The starting design is an antibody Fv that lies across a largely helical face of a carrier domain-containing protein from Paenibacillus. All structures and binding effects here are computed and would need confirming by experiment.

Target: MSGEVKVADFNARFNEILQKNIELLTIDESVLQSDLETVGLNSISFVKLIVALENEFDVEFENEILIIDHFATLGHFKDGVQKLVEGQDH

Starting design: VH: QVQLVQSGAEVKKPGASVKVSCKASGYNFLEALINWVRQAPRQGLEWMGMILPMIGRKRYAQKFKDRVTMTRDTSTSTVYMELSSLRSEDTAVYYCARIGLHSKDEPNDYWGQGTLVTVSS VL: DIVMTQTPLSLSVTPGQPASISCRSSESLEHFFFHEALYWYLHKPGQPPQLLIYLASKRASGVPDRFSGSGSGTDFTLKISRVEAEDVGVYYCMQVKQSPYTFGGGTKVEIK

Predicted complex (target, then binder):
Amino acid sequence: MSGEVKVADFNARFNEILQKNIELLTIDESVLQSDLETVGLNSISFVKLIVALENEFDVEFENEILIIDHFATLGHFKDGVQKLVEGQDH
Amino acid sequence: QVQLVQSGAEVKKPGASVKVSCKASGYNFLEALINWVRQAPRQGLEWMGMILPMIGRKRYAQKFKDRVTMTRDTSTSTVYMELSSLRSEDTAVYYCARIGLHSKDEPNDYWGQGTLVTVSS
Amino acid sequence: DIVMTQTPLSLSVTPGQPASISCRSSESLEHFFFHEALYWYLHKPGQPPQLLIYLASKRASGVPDRFSGSGSGTDFTLKISRVEAEDVGVYYCMQVKQSPYTFGGGTKVEIK
């Protein structure tokens, strides 16, 4: 049961933080398949997003994640964050 | 033109501290990471740590974390690396290196000219 | 710390001939967000280091296509298809998977 709660909790928490950093009202599959700049992120807002995610999930990202062009889509980025968060014991 | 201009060479005695500056120009100072890397004589490159000037975020290699402090001054577009309790094995050329946060930032990787720090009794 | 081992320690190459440099890591360099977390640098005499290859195989801006990187897991290779006089220097691999980032010991490339 705790694993299922963490997955649902992750999606809601991630989407809330993302929506504070972009000008979209909803996050659906077409948004997740878009590149990060198309959804309204730039290098500055992306760093702010990374910091907000680190604080929310109590995780530490490596420096190379800060380069926005390393990610093909928003969904790819979200999946990577989820794997990192779920890899923590806590 | 992207430039990282470092402070000049220094000669120090063991136990002293050194503070190396790295002044950036030609790009948005907040939109890059700054790494610090050193090279001792006849040795390879050694990563010391990084700073993100936008928010002052720092990461230090464990080897240096008790002796190194990295800071920035956004008003002068300058980062600093201070290494304390110097030893003879700290004799090296110290480099600051910029890594852009966006692929359209040219160049994506740019280094300062290096600062020789000599520690001798 | 991830240990990076480069071979050979030096190469003496006739101009126009290929060169190949190996880099081996003590741990896999697979990364959650990137394929392989490995960089290649060239440190030319009298100049600061410069980035050649990032993420194991991607050429940095302005790097000639005679340079190529390959590999995965723990074994990586930098190839120069035709060595030119301006390619002289010491080549380093660096892992960026986890702090502290660590360099290989370097491979000196000379023209004979």
């Amino acid at each position: 049961m705790s694993g299922e709660v963490k997955v649902a909790d992750f999606n809601a928490r991630f989407n809330e933080i993302l929506q504070k950093n972009i000008e979209l009202l909803t996050i659906d599959e077409s948004v997740l398949q878009s590149d990060l700049e198309t959804v309204g992120l730039n290098s500055i807002s992306f760093v702010k997003l990374i910091v907000a995610l680190e604080n929310e999930f109590d995780v530490e990202f490596e420096n190379e994640i800060l380069i926005i062009d390393h990610f093909a889509t928003l969904g790819h980025f979200k999946d990577g964050v989820q794997k990192l968060v779920e890899g923590q014991d806590h | 033109q992207v430039q990282l201009v470092q402070s000049g060479a220094e000669v120090k005695k063991p136990g002293a501290s050194v503070k190396v500056s790295c002044k950036a120009s030609g790009y948005n100072f907040l939109e890059a990471l700054i790494n610090w890397v050193r090279q001792a004589p006849r040795q390879g490159l050694e990563w010391m740590g990084m700073i993100l000037p936008m928010i002052g975020r720092k990461r230090y290699a464990q080897k240096f974390k008790d002796r190194v402090t990295m800071t920035r001054d956004t008003s002068t577009s300058t980062v600093y690396m201070e290494l304390s309790s110097l030893r003879s094995e700290d004799t090296a050329v110290y480099y600051c290196a910029r890594i852009g946060l966006h692929s359209k930032d040219e160049p994506n990787d740019y280094w300062g000219q290096g600062t020789l720090v000599t520690v001798s009794s | 710390d991830i240990v990076m081992t480069q071979t050979p320690l030096s190469l003496s190459v006739t101009p126009g001939q290929p060169a190949s440099i190996s880099c081996r890591s003590s741990e896999s360099l697979e990364h959650f967000f990137f394929h392989e977390a490995l960089y290649w640098y060239l440190h030319k005499p009298g100049q600061p280091p410069q980035l050649l290859i990032y993420l194991a195989s991607k050429r940095a801006s302005g790097v000639p296509d005679r340079f190529s990187g390959s590999g995965s897991g723990t074994d990586f290779t930098l190839k120069i298809s035709r060595v030119e006089a301006e390619d002289v220097g010491v080549y380093y691999c660096m892992q960026v998977k986890q702090s502290p980032y660590t360099f290989g010991g370097g491979t000196k490339v000379e023209i004979k």

Binder residues are marked HC (heavy chain) or LC (light chain), and unmarked residues are the target's. Numbering runs sequentially along each chain. LC Phe33 rests on a hydrophobic patch around Ile65, Phe71 and Phe77, while HC Met54 covers Ile44 and Val47. HC Arg57 and HC Arg59 pair with Glu54, the latter also with Glu60.

The predicted effect of HC E31S+L101F+K104H on binding is detrimental. In the reference, meaning the best design so far, HC Glu31 touches Ile44, HC Leu101 meets Leu66 and the Ile68 backbone, and HC Lys104 grazes Asp69. The mutant cannot be placed reliably, so the cause is unclear.

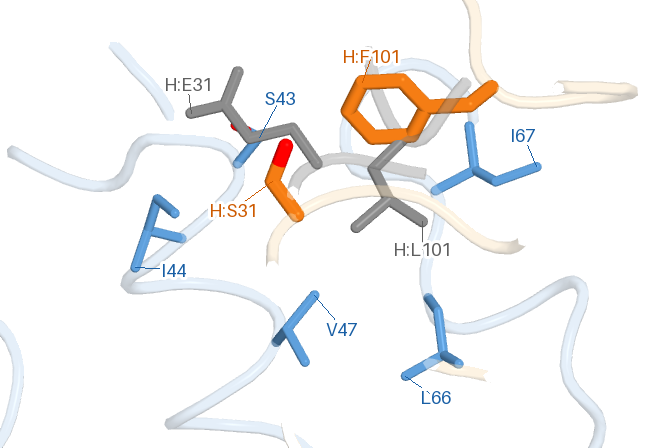
HC L101F and E31S near Ile44, Leu66 and Ile67, with old side chains gray, new ones orange and target residues blue. Here and below, any dashes link polar atoms that lie close in one sampled model; only those that persist from model to model count as bonds in the text.

HC I99Y + LC Y39F+Y101M, compared with the reference, produces equivalent modelled binding. HC Tyr99 keeps the contact with Ile67. Replacing the LC tyrosines removes hydrogen bonds to Glu64 and the Asn63 backbone, but LC Met101 lies against Glu64 and HC Arg59 gains a salt bridge to Glu62, which may compensate. The reference stands.

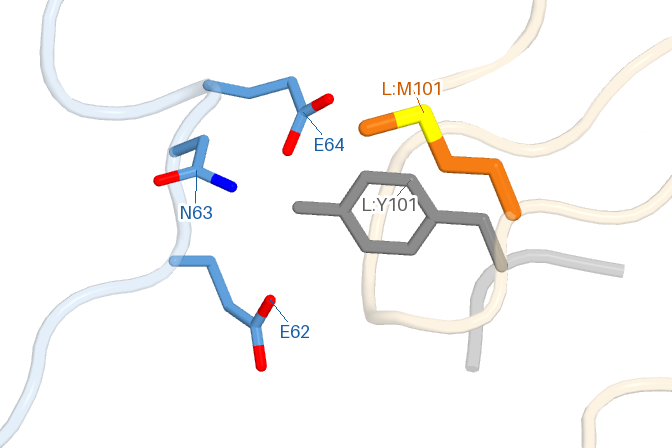
LC Y101M beside Glu62, Asn63 and Glu64.

Predicted affinity for HC E31S+M50E stays about the same, and the edits are not kept. HC Ser31 touches Ser43 as well as Ile44, and HC Glu50 hydrogen-bonds to Asn63 where methionine only packed. Gains around Val47 are perhaps offset as HC Leu101 lets go of Leu66 and Ile68.

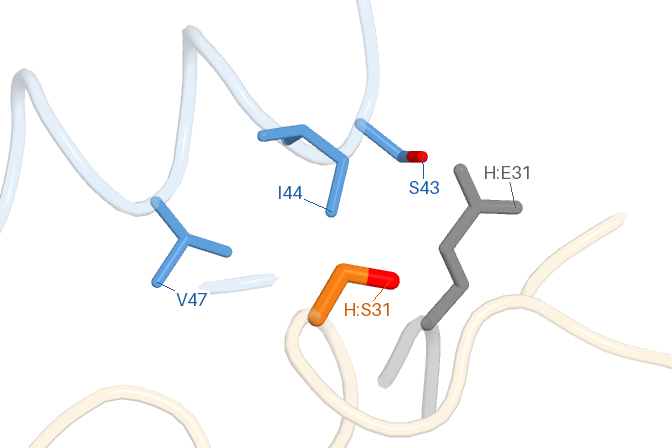
HC E31S beside Ser43, Ile44 and Val47.

HC E31D+L33I+I55R versus the reference: the mutant is predicted to bind far more weakly. The edits shorten the acid next to Ile44, reshape a side chain near Asn63 and Leu66, and put a charge near Val51. Arginine may suit that nonpolar spot poorly, though no dependable structure shows this.

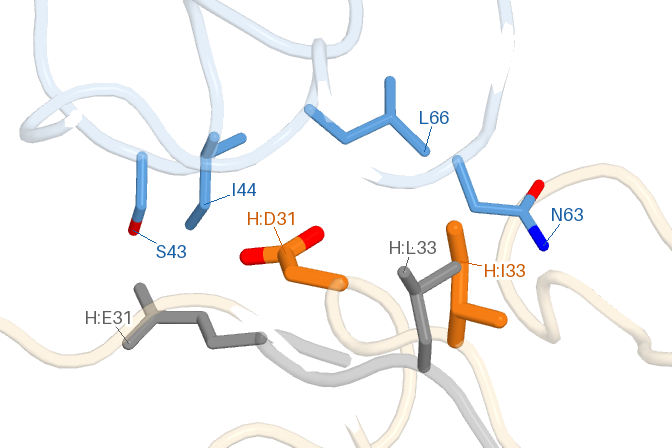
HC E31D and L33I laid onto the reference pose, near Ile44, Asn63 and Leu66.

The HC L33F+R57Y+G100R mutant is expected to bind much less tightly than the reference. Tyrosine cannot reproduce the salt bridge from HC Arg57 to Glu54, and the other edits add bulk near Leu66 and Ile67. Lost arginine contacts and crowding are both plausible causes, but the binding mode is unresolved.

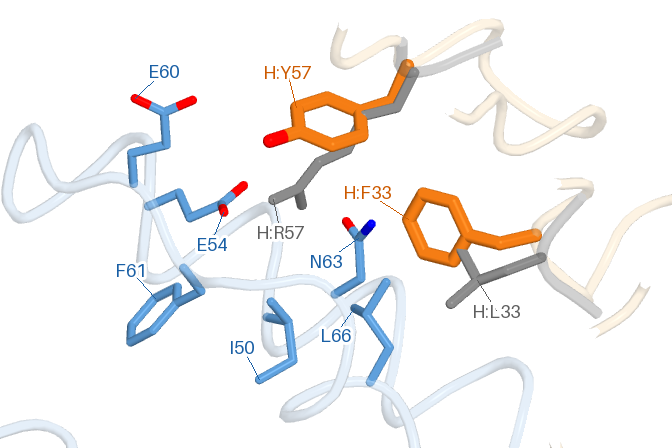
HC R57Y and L33F laid onto the reference pose, near Glu54, Asn63 and Leu66.

The computed effect of HC R57W + LC F33Y is strongly detrimental. HC Arg57, which pairs with Glu54, is again removed, and a hydroxyl is added to the ring lying on Ile65, Phe71 and Phe77. Burying an unpartnered hydroxyl is generally costly, but with no trustworthy pose, either edit could be responsible.

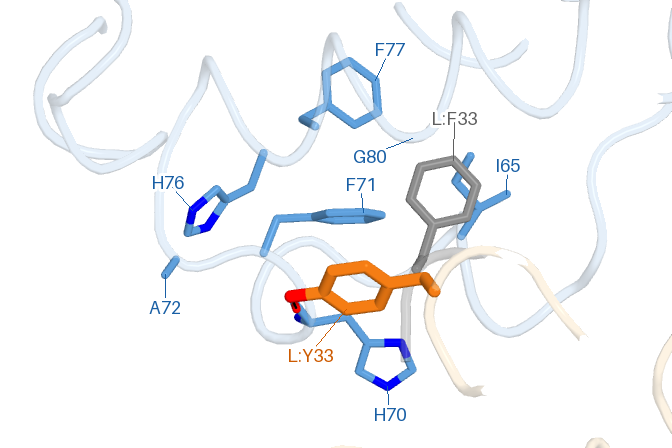
LC F33Y among Ile65, Phe71, Phe77 and Gly80.

HC L101R + LC F32D gives predicted binding equivalent to the reference, which is retained. HC Arg101 exchanges the leucine's contacts with Leu66 and Ile68 for a salt bridge to Asp69. LC Asp32 gives up the phenylalanine's packing against Leu84 and only brushes Lys83. The new ion pair may balance the lost hydrophobic contact.

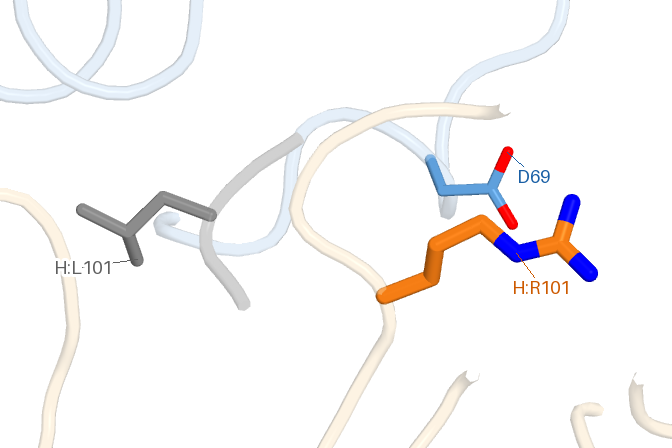
HC L101R beside Asp69, with the old binder laid onto the new pose.

Predicted affinity for HC L33T+L101F + LC S99Y goes down. HC Leu33, lightly touching Asn63 and Leu66, becomes smaller and more polar, while rings replace HC Leu101 beside Leu66 and LC Ser99 near Glu62. The mutant's placement is too uncertain for its contacts to explain the loss.

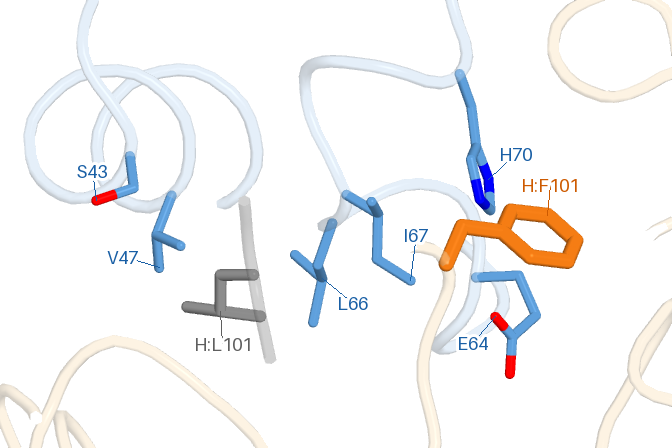
HC L101F laid onto the reference pose, near Glu64, Leu66, Ile67 and His70.

HC I55L + LC F32D versus the reference: the mutant is predicted to bind more tightly, and becomes the new reference. HC Leu55 settles against Val47, whereas isoleucine merely skimmed Val51. LC Asp32 sits against Lys83, a reasonable neighbor for an acid, instead of Leu84. Elsewhere HC Leu52 reaches Leu66, HC Arg57 hydrogen-bonds to Asn63, and HC Lys104 pairs with Glu37. Leucine's different branching may improve the fit, but neither edit is tested alone.

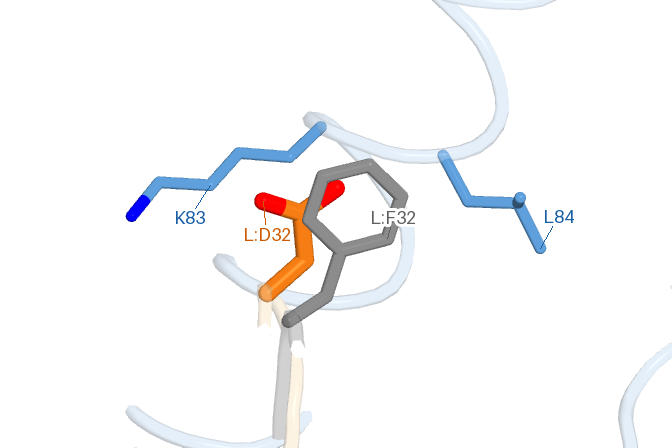
LC F32D beside Lys83 and Leu84.

The HC E31L + LC L55T mutant is expected to bind less tightly than this reference. HC Glu31 lies against Ser43 and Ile44, and LC Leu55 against His70. A leucine side chain offers the Ser43 hydroxyl no partner, and threonine may cover the histidine less well. Both ideas are tentative, since the mutant adopts no convincing pose.

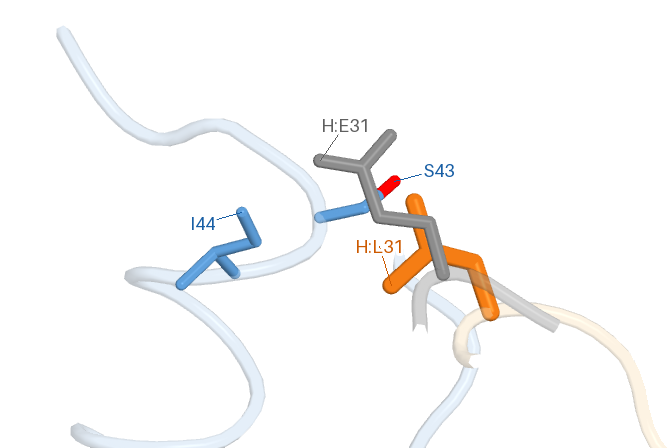
HC E31L beside Ser43 and Ile44.

The predicted effect of HC E31N+L101F+P107D on binding is strongly favorable, and all three edits pass into the reference. HC Asn31 hydrogen-bonds to Ser43, which glutamate only leaned against. HC Phe101 leaves the leucine's site along Ser43, Leu66, Ile67 and Ile68 to lie on Glu64 and His70. HC position 107 makes no lasting target contact before or after. HC Leu52 gains Asn63 and Ile67, while HC Arg57 loses its salt bridge to Glu54.

HC L101F also appears in two earlier mutants with weaker predicted binding. Its value may depend on the surrounding residues, or the gain may come from its companion edits.

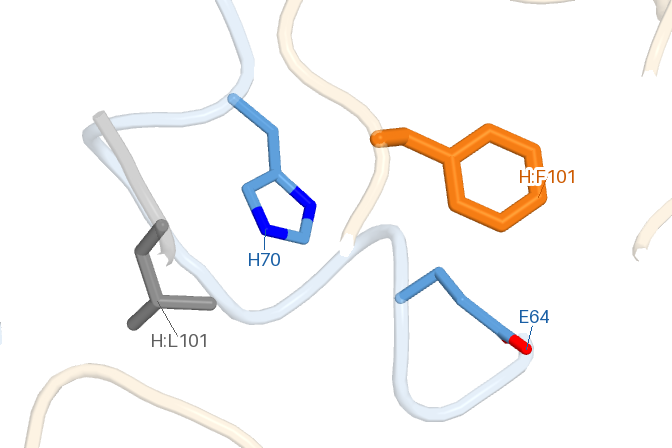
HC L101F beside Glu64 and His70, with the old binder laid onto the new pose.

HC R57M+F101H, compared with the updated reference, produces far looser modelled binding. HC Arg57 now hydrogen-bonds to Asn63 and the Phe61 backbone, and methionine has no side-chain donor to do the same. Histidine puts a smaller, more polar ring where HC Phe101 meets Glu64 and His70. Either change could matter, and no reliable structure separates them.

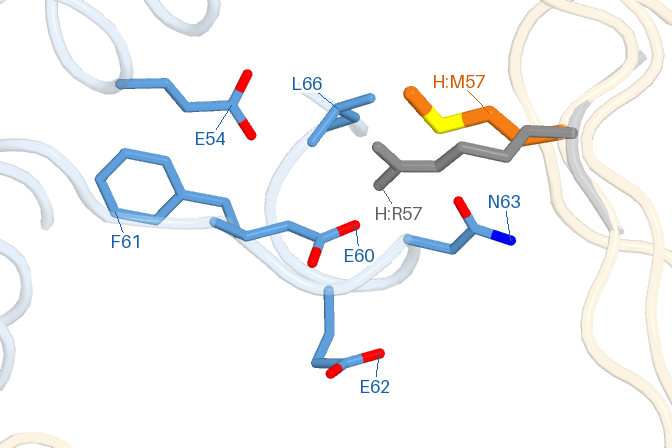
HC R57M laid onto the reference pose, near Glu54, Phe61 and Asn63.

Predicted affinity for HC F101I + LC Y101H falls steeply. Isoleucine lacks the flat face that HC Phe101 presents to Glu64 and His70, and histidine may be too short to keep the hydrogen bond from LC Tyr101 to Glu64. Both edits could thus loosen the hold on the same glutamate, although where the mutant sits is uncertain.

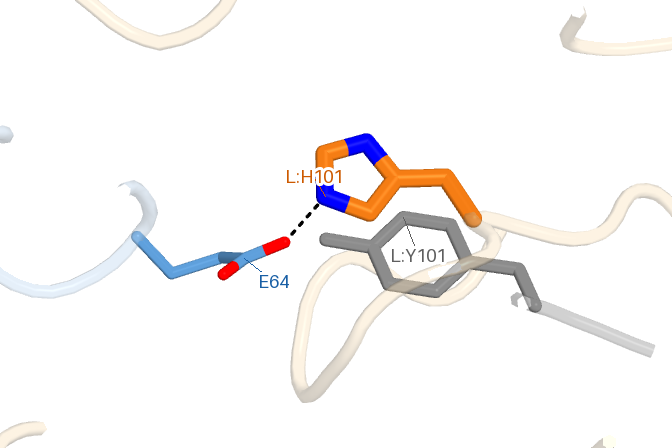
LC Y101H beside Glu64.

HC M54N+R57H + LC F34H versus the reference: computed binding is much weaker. Polar side chains replace HC Met54, which covers Ser43 and Val47, and LC Phe34, which rests on Ile65, His70 and Phe71. HC His57 also lacks arginine's reach toward Phe61 and Asn63. Poorer hydrophobic packing and lost hydrogen bonds are plausible, but no credible pose confirms them.

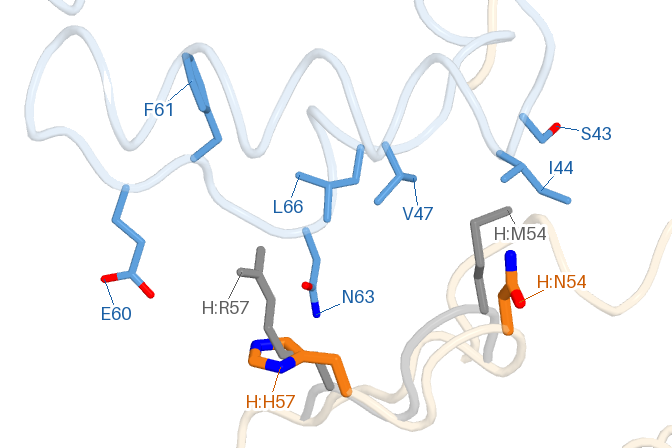
HC R57H and M54N laid onto the reference pose, near Ser43, Val47, Phe61 and Asn63.

The HC A32S+L33D mutant is expected to bind far less tightly than the reference. HC Ser32 grazes Ile67 just as alanine does. HC Leu33 fits against Asn63, Glu64 and Ile67, whereas aspartate keeps only the packing with Ile67 and brings its negative charge close to Glu64. Repulsion between the acids is the likeliest cause. HC Leu52 also loses Asn63, and HC Arg59 its salt bridge to Glu62.

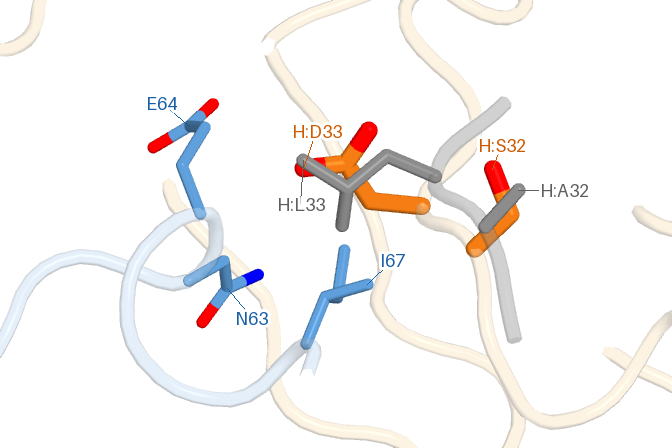
HC L33D and A32S beside Asn63, Glu64 and Ile67.

The best design overall carries HC E31N+I55L+L101F+P107D + LC F32D. It is predicted to bind far better than the starting design, and its interface is modelled with moderate confidence.

Final design: VH: QVQLVQSGAEVKKPGASVKVSCKASGYNFLNALINWVRQAPRQGLEWMGMILPMLGRKRYAQKFKDRVTMTRDTSTSTVYMELSSLRSEDTAVYYCARIGFHSKDEDNDYWGQGTLVTVSS VL: DIVMTQTPLSLSVTPGQPASISCRSSESLEHDFFHEALYWYLHKPGQPPQLLIYLASKRASGVPDRFSGSGSGTDFTLKISRVEAEDVGVYYCMQVKQSPYTFGGGTKVEIK

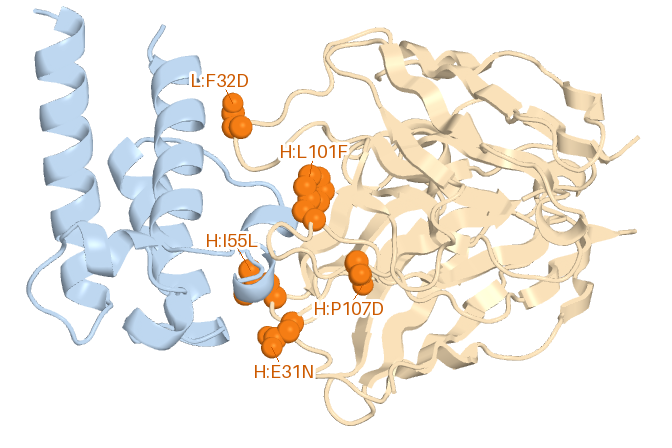
The final complex, with the target pale blue, the binder pale orange and the side chains that differ from the start as orange spheres.

Against this target, the predictions favor nonpolar cover for two hydrophobic areas. LC Phe33 and LC Phe34 supply aromatic rings for the patch around Ile65 and Phe71, while HC Met54 and HC Leu55 cover Val47. Along the stretch from Asn63 to Ile67, they favor uncharged packing from HC Leu33 and HC Leu52, with HC Phe101 and LC Tyr101 against Glu64. The favored polar partners are HC Asn31 for Ser43, HC Arg57 for Asn63 and the Phe61 backbone, HC Arg59 for Glu60 and Glu62, and LC Asp32 beside Lys83.

The predictions disfavor an acid at HC position 33 next to Glu64, replacement of HC Arg57, and polar or charged groups over the hydrophobic areas. Because every mutant combines edits, these preferences are inferences, and the choice at HC position 101 in particular is best judged together with the rest of the interface.